Mutating an antibody Fv against Q0ATU2

The target is the protein with UniProt accession Q0ATU2.

Target sequence: MLDKKARIRTSREYRNVFEKGKRLSGRFLIIYYVENALDNNRFGFITNKKIGMAVIRNRIKRQLRAIVREYQGQVKNKHDIVLVARAGIGKSSFEGMEKDYIAIMKKAGLFARNANKID

Starting Fv, with heavy (H:) and light (L:) chains each numbered sequentially: VH: QVQLVQSGAEVKKPGASVKVSCKASGYTFTSYDINWVRQATGQGLEWMGWMNPYSGNTGYAQKFQGRVTMTRNTSISTAYMELSSLRSEDTAVYYCARDLAYYETSYFDYWGQGTTVTVSS VL: QSVLTQPPSVSAAPGQKVTISCSGSSSNIGDNYVSWYQQLPGTAPKLLIYDNDKRPSGIPDRFSGSKSGTSATLGITGLQTGDEADYYCGTWDSSLSAEYVFGGGTKLTVL

Folding the sequences together gives this model.
Amino acid sequence: MLDKKARIRTSREYRNVFEKGKRLSGRFLIIYYVENALDNNRFGFITNKKIGMAVIRNRIKRQLRAIVREYQGQVKNKHDIVLVARAGIGKSSFEGMEKDYIAIMKKAGLFARNANKID
Amino acid sequence: QVQLVQSGAEVKKPGASVKVSCKASGYTFTSYDINWVRQATGQGLEWMGWMNPYSGNTGYAQKFQGRVTMTRNTSISTAYMELSSLRSEDTAVYYCARDLAYYETSYFDYWGQGTTVTVSS
Amino acid sequence: QSVLTQPPSVSAAPGQKVTISCSGSSSNIGDNYVSWYQQLPGTAPKLLIYDNDKRPSGIPDRFSGSKSGTSATLGITGLQTGDEADYYCGTWDSSLSAEYVFGGGTKLTVL
């Protein structure tokens, strides 16, 4: 469940993550992440204009939100996390994006426990 | 120290192809897109396309679609731009540039020194 | 006719202030962040301003940027002879085929 309190809402909140957070790149995604002062995680989703038209960008955002919702219970708390879609992500499958997200989140040390249920 | 070092000048005849290289150092090559921009003598900058070095995916300016190919070799941190069916209007300096795509827009924070391509009969 | 319109040239005396305009449309400047690039004679372009108004490390604060509606402006105060260069605005265009577009360039002469 990715409800309203788990969303980065304002331009200032996004900018804080970009400017102060750590950056890691995968095949289709970049994540930026920084500790917050809350008791919960917040997630943001950015698609760059070079990915394509608004319809394609909105589809990618919906797919990424679904992936994050599936694994949100395994993410360490107190983080603001922004997912940025890389150029060419529109040619990836849902499963490809999902694998990339899991790999990046593990590399970042953001999964709290065994977040290895892929198949 | 981020650096992008390009291959040397080329002289070509109309109808030929040219392949310009761009070797990256001082950062993780696969983490940033590479863009190609050209500039004819006394003229402005013209964007040609982007290439994602992790996936190899590309997006080309419509003007160059069908004539340009952008590739990379990740083992040597090198990007390539190949332009075919050359004509005199393609005479220009060709630049590679690193793309920091971290917001809804991109900007080119580091540029190669440029490669002069001259197309003459 | 470039998608982004800049004056072809501007000039001012050392120590003075100059502004360089960049006019576009809702699909480019209106919807997207603007960057500015400086190209000194015989050199590659260099990033001067990003995200409309931010300076990369090493760019002095006498360079400033702003955006209003479909127009962007580069401001330079305390002009120095080393500021003689071509200046380009750039941004993404969100029209049918997403492409990066540059302005036509502005030659700054310091007299």

All structures and outcomes here are computed predictions, not experimental measurements.

Round 1. What does H:A101S/L:K54E do to the interaction with the target? Prediction: nothing notable; it fares as poorly as the start. The mutations add a hydroxyl in CDR-H3 and reverse a charge in CDR-L2, but neither design docks in a reliable position. The start remains the running best.

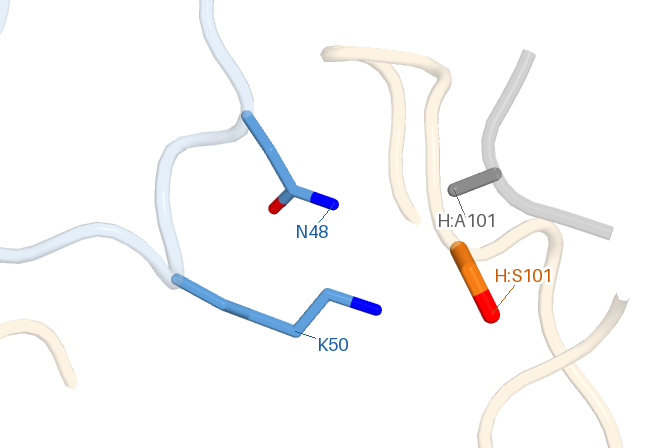
H:A101S with target residues N48 and K50; in close-ups, the old side chain is gray, the new one orange and the target blue. Throughout, dashed lines are the polar contacts of just the one model drawn; the text follows the consensus of the predictions, so the two can differ.

Round 2. What does H:A101S/L:S94Y do to affinity? Prediction: it leaves it just as poor. Pairing the same serine with a large aromatic in CDR-L3 still gives no trustworthy binding mode.

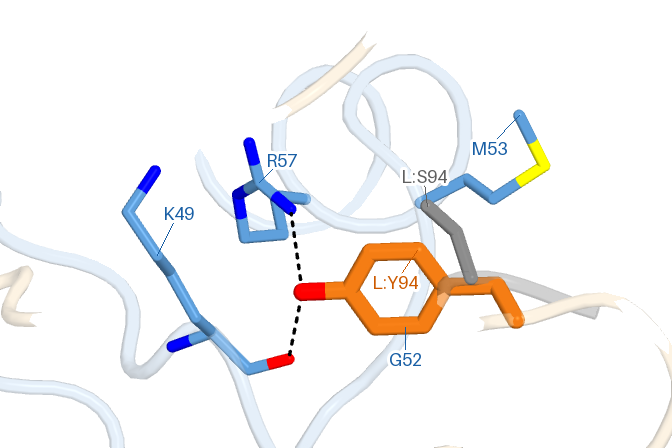
L:S94Y with target K49, G52, M53 and R57, the old binder overlaid on the new pose.

Round 3. Would H:A101S/H:E104Q count as affinity maturation? Prediction: no, affinity stays flat. With the serine added and a negative charge removed from CDR-H3, the antibody's placement remains uncertain.

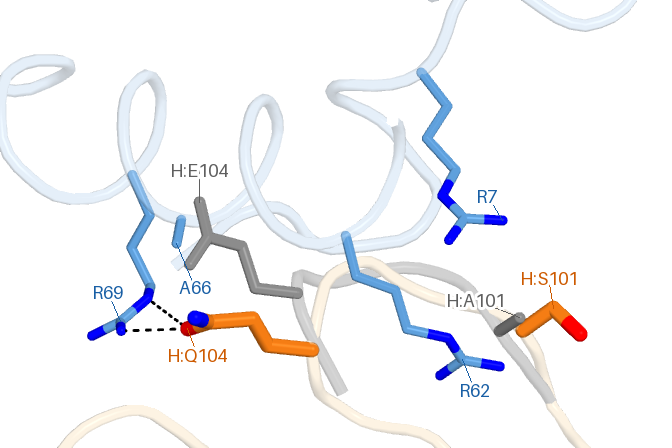
H:A101S/H:E104Q with target R7, R62, A66 and R69, the old binder overlaid on the new pose.

Round 4. How does H:L100T/H:A101S affect the interaction? Prediction: it is no better than the start. Making these neighboring CDR-H3 residues polar yields no dependable contacts to interpret.

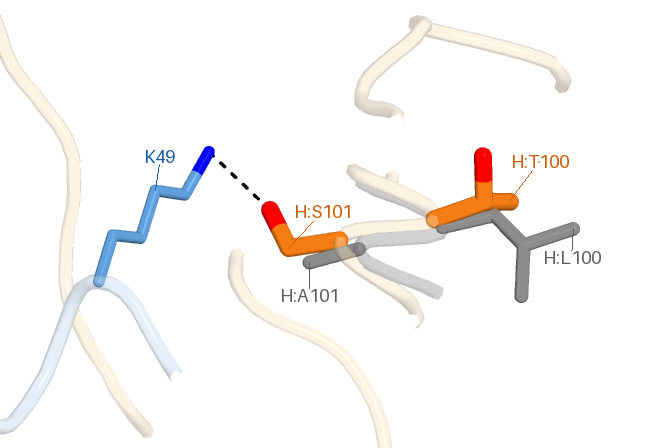
H:L100T/H:A101S with target K49, the old binder overlaid on the new pose.

Round 5. What happens to affinity with H:N57Y/H:A101S/L:D31T? Prediction: it rises greatly, and this becomes the running best. A credible complex appears, with H:Y57 in CDR-H2 resting against the target's F28, G88 and K91 (target residues carry no prefix). The H:S101 backbone hydrogen-bonds to Y32, and L:T31 in CDR-L1 bonds to K49 through both backbone and side chain. Tyrosine offers a broader packing surface than asparagine, which may help, but the mutations arrive together and none can take sole credit.

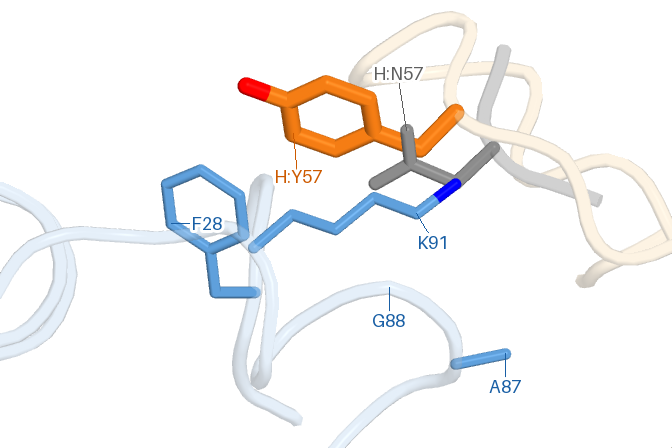
H:N57Y with target F28, A87, G88 and K91.

Round 6. Is H:S31A/L:L96F an affinity-maturing change? Prediction: no, it erodes affinity and is dropped. H:A31 in CDR-H1 keeps serine's backbone hydrogen bonds to R23 and S25, while L:F96 in CDR-L3 only grazes M53, as leucine does. These local contacts do not explain the decline. Shifts elsewhere might: H:S101 gains a hydrogen bond to K50, but H:Y102 loses its bond to E19 and H:S55 no longer packs against R27.

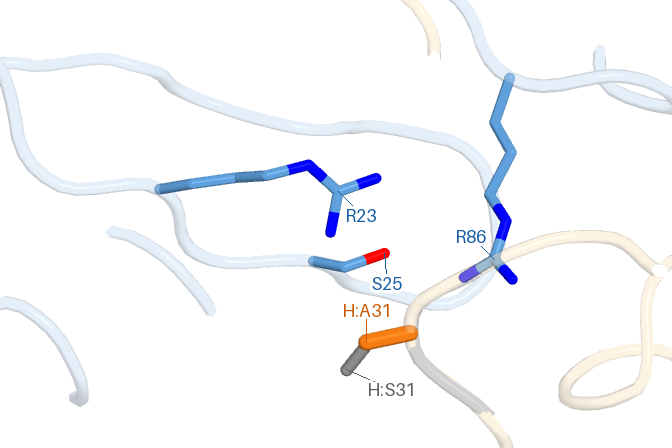
H:S31A with target R23, S25 and R86.

Round 7. What does H:S101D do to the interaction? Prediction: it tightens it slightly and is carried forward. Aspartate keeps the backbone bond to Y32 and adds a salt bridge with K50, a hydrogen bond to N48 and packing against the strand residues I30 and V84. A short acidic side chain seems well suited to this spot beside a lysine. Nearby, H:Y103 picks up S11 and F18, while H:Y102 loses its bond to E19.

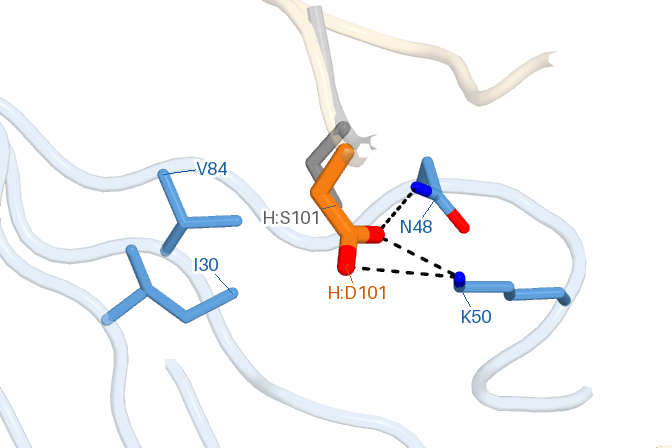
H:S101D with target I30, N48, K50 and V84.

Round 8. How does affinity respond to H:Y57N/H:D101F/L:T31D? Prediction: it falls sharply, and the running best stands. The antibody no longer docks convincingly. Asparagine lacks the ring that lies against F28, G88 and K91, phenylalanine cannot form the K50 salt bridge, and the threonine that bonds to K49 is replaced. Any of these could contribute.

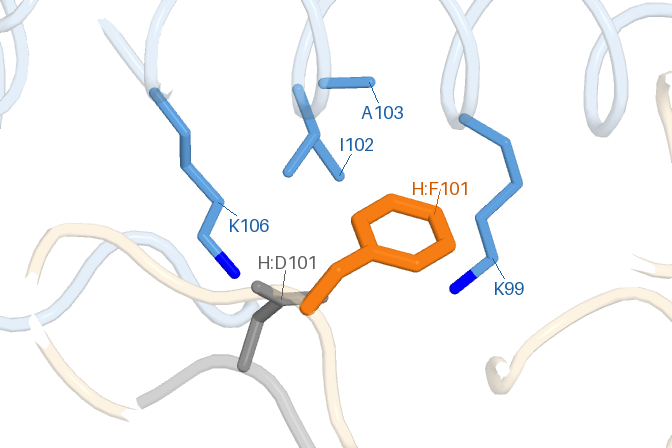
H:D101F with target K99, I102, A103 and K106, the old binder overlaid on the new pose.

Round 9. Does H:L100Y mature affinity? Prediction: no, it stays about level, so leucine remains. Leucine sits against R23, whereas the larger tyrosine only brushes R23 and Y32. H:Y102 gains contact with R15 and E19, but losses that include H:N52 packing against R86 and the L:T31 bond to K49 may cancel that out.

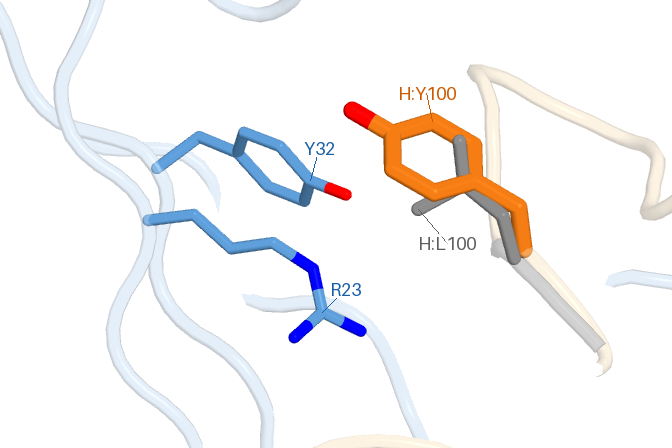
H:L100Y with target R23 and Y32.

Round 10. What is the effect of L:T31D/L:S94D on the interaction? Prediction: it holds about steady, and neither mutation is kept. L:D31 turns a hydrogen bond to K49 into a salt bridge, while L:D94 retains serine's packing against K49 and adds salt bridges with K49 and R57. The cost of stripping water from these charges may offset their attraction. CDR-H3 also shifts, with H:Y102 gaining R15 and E19 as H:D101 loses I30 and H:Y103 loses S11 and F18. Since L:D31 is tolerated here, the heavy-chain mutations look the likelier culprits in round 8.

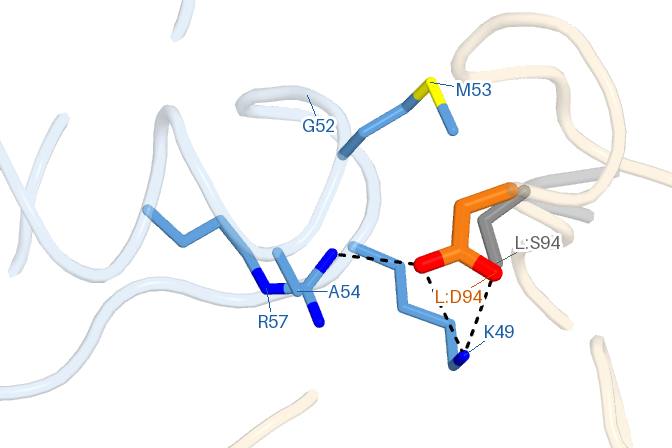
L:S94D with target K49, G52, M53, A54 and R57.

Round 11. What does H:M51I/L:S94D do to affinity? Prediction: it leaves it much the same, and the running best is unchanged. Neither methionine nor isoleucine at H:51 in CDR-H2 makes lasting contact with the target. L:D94 again pairs with K49 and R57, accompanied by the same CDR-H3 shifts, which suggests that it trades one set of contacts for another.

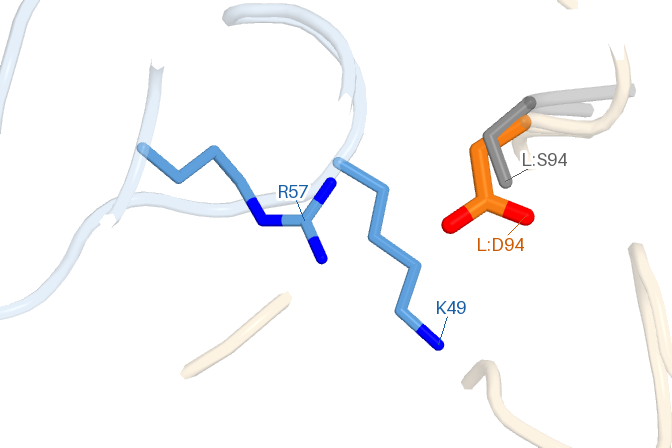
L:S94D with target K49 and R57.

Round 12. Would H:S31Q/H:W50L qualify as affinity maturation? Prediction: yes, slightly, and both join the running best. Glutamine keeps the backbone bond to R23, and its longer side chain lies against S25 and hydrogen-bonds to that residue's backbone. In CDR-H2, leucine gives up tryptophan's packing against A87 and G88 and only skims K50 and A87. H:Y57 trades F28 for A87, and the H:T58 backbone bond to K91 is lost. Glutamine's reach is a plausible source of the gain, but neither mutation is tested alone.

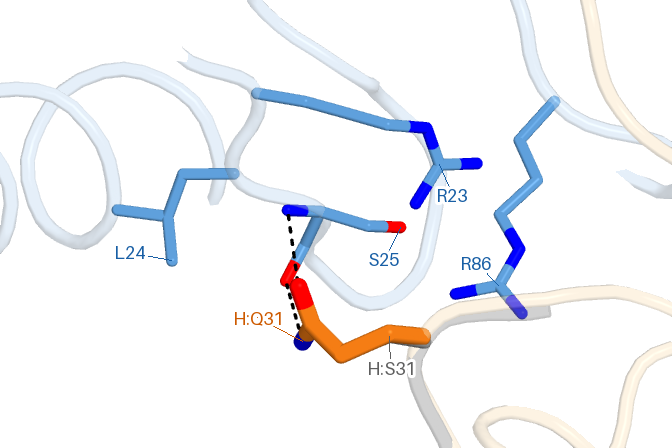
H:S31Q with target R23, L24, S25 and R86.

Round 13. How does H:Q31R/L:Y33D affect the interaction? Prediction: it loosens it severely and is discarded. No reliable complex remains. Arginine replaces the glutamine that holds R23 and S25, and may be repelled by R23. L:Y33 in CDR-L1 makes only glancing contact with R15, but its ring could support neighboring loops, so the cause is unresolved.

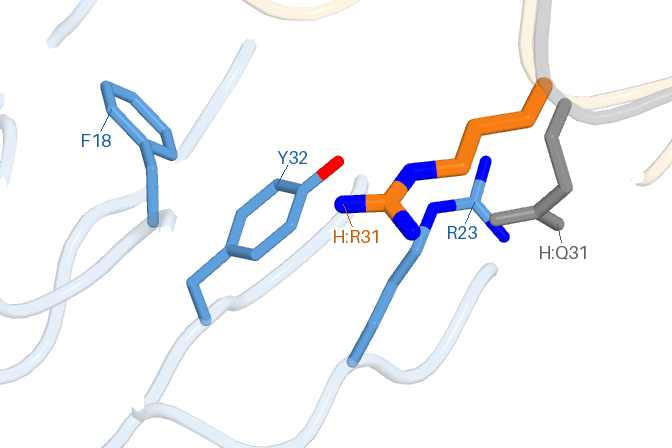
H:Q31R with target F18, R23 and Y32, the old binder overlaid on the new pose.

Round 14. What happens to affinity with H:T30W/L:N32W? Prediction: it drops steeply, and the pair is rejected. H:W30 in CDR-H1 preserves the backbone bond to R86, and L:W32 in CDR-L1 presses against N48, K49 and K50, where asparagine hardly reaches K49. H:L100 and H:Y103 gain contacts too. However, H:Q31 loses its bond to S25, H:D101 its packing against V84 and H:Y102 its packing against R15. The bulky rings may disturb the existing fit, though the contacts alone do not explain so large a drop.

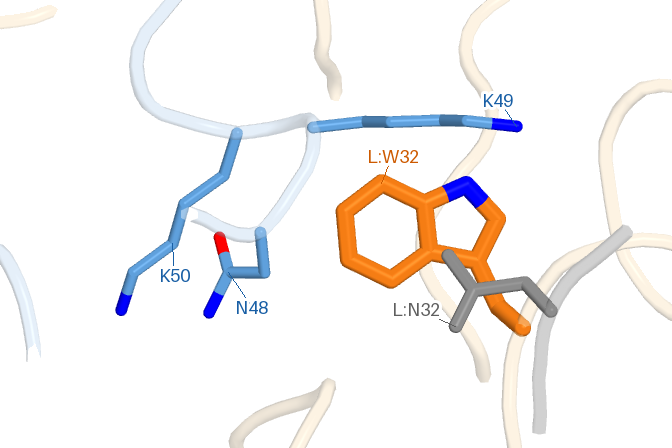
L:N32W with target N48, K49 and K50.

The overall best is the round 12 design, H:S31Q/H:W50L/H:N57Y/H:A101D/L:D31T, which is predicted to bind far better than the start and has a confidently modelled interface.

Final sequence: VH: QVQLVQSGAEVKKPGASVKVSCKASGYTFTQYDINWVRQATGQGLEWMGLMNPYSGYTGYAQKFQGRVTMTRNTSISTAYMELSSLRSEDTAVYYCARDLDYYETSYFDYWGQGTTVTVSS VL: QSVLTQPPSVSAAPGQKVTISCSGSSSNIGTNYVSWYQQLPGTAPKLLIYDNDKRPSGIPDRFSGSKSGTSATLGITGLQTGDEADYYCGTWDSSLSAEYVFGGGTKLTVL

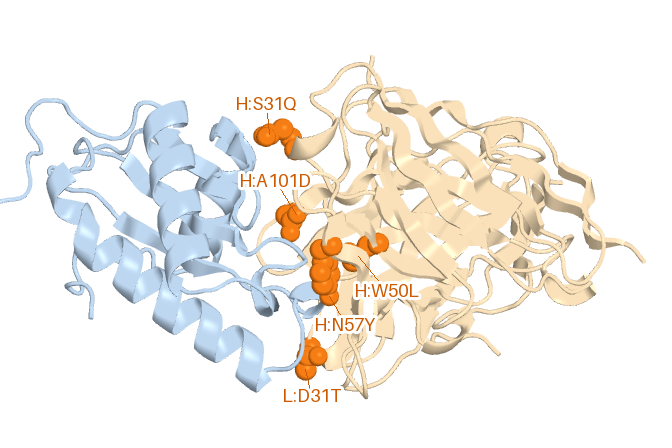
The final complex, with the target pale blue, the binder pale orange and side chains that differ from the start as orange spheres.

The predictions favor a binder that meets this basic surface with well-placed acids: H:D99 and H:D101 at K50, H:D33 at R86 and L:D51 at R15. Only H:D101 has its benefit isolated, a slight one over serine. Tyrosines supply much of the packing, with H:Y54 against G26 and R27, H:Y57 against A87, G88 and K91, and H:Y102 and H:Y103 along the helix spanning S11 to F18. Neutral hydrogen-bonding side chains appear to suit H:31, beside S25, and L:31, beside K49.

The predictions disfavor the combinations that remove H:Y57 and H:D101 together, pair arginine at H:31 with aspartate at L:33, or put tryptophans at H:30 and L:32. They also give no net reward for extra salt bridges around K49 and R57, so a new contact is best weighed against the ones it displaces.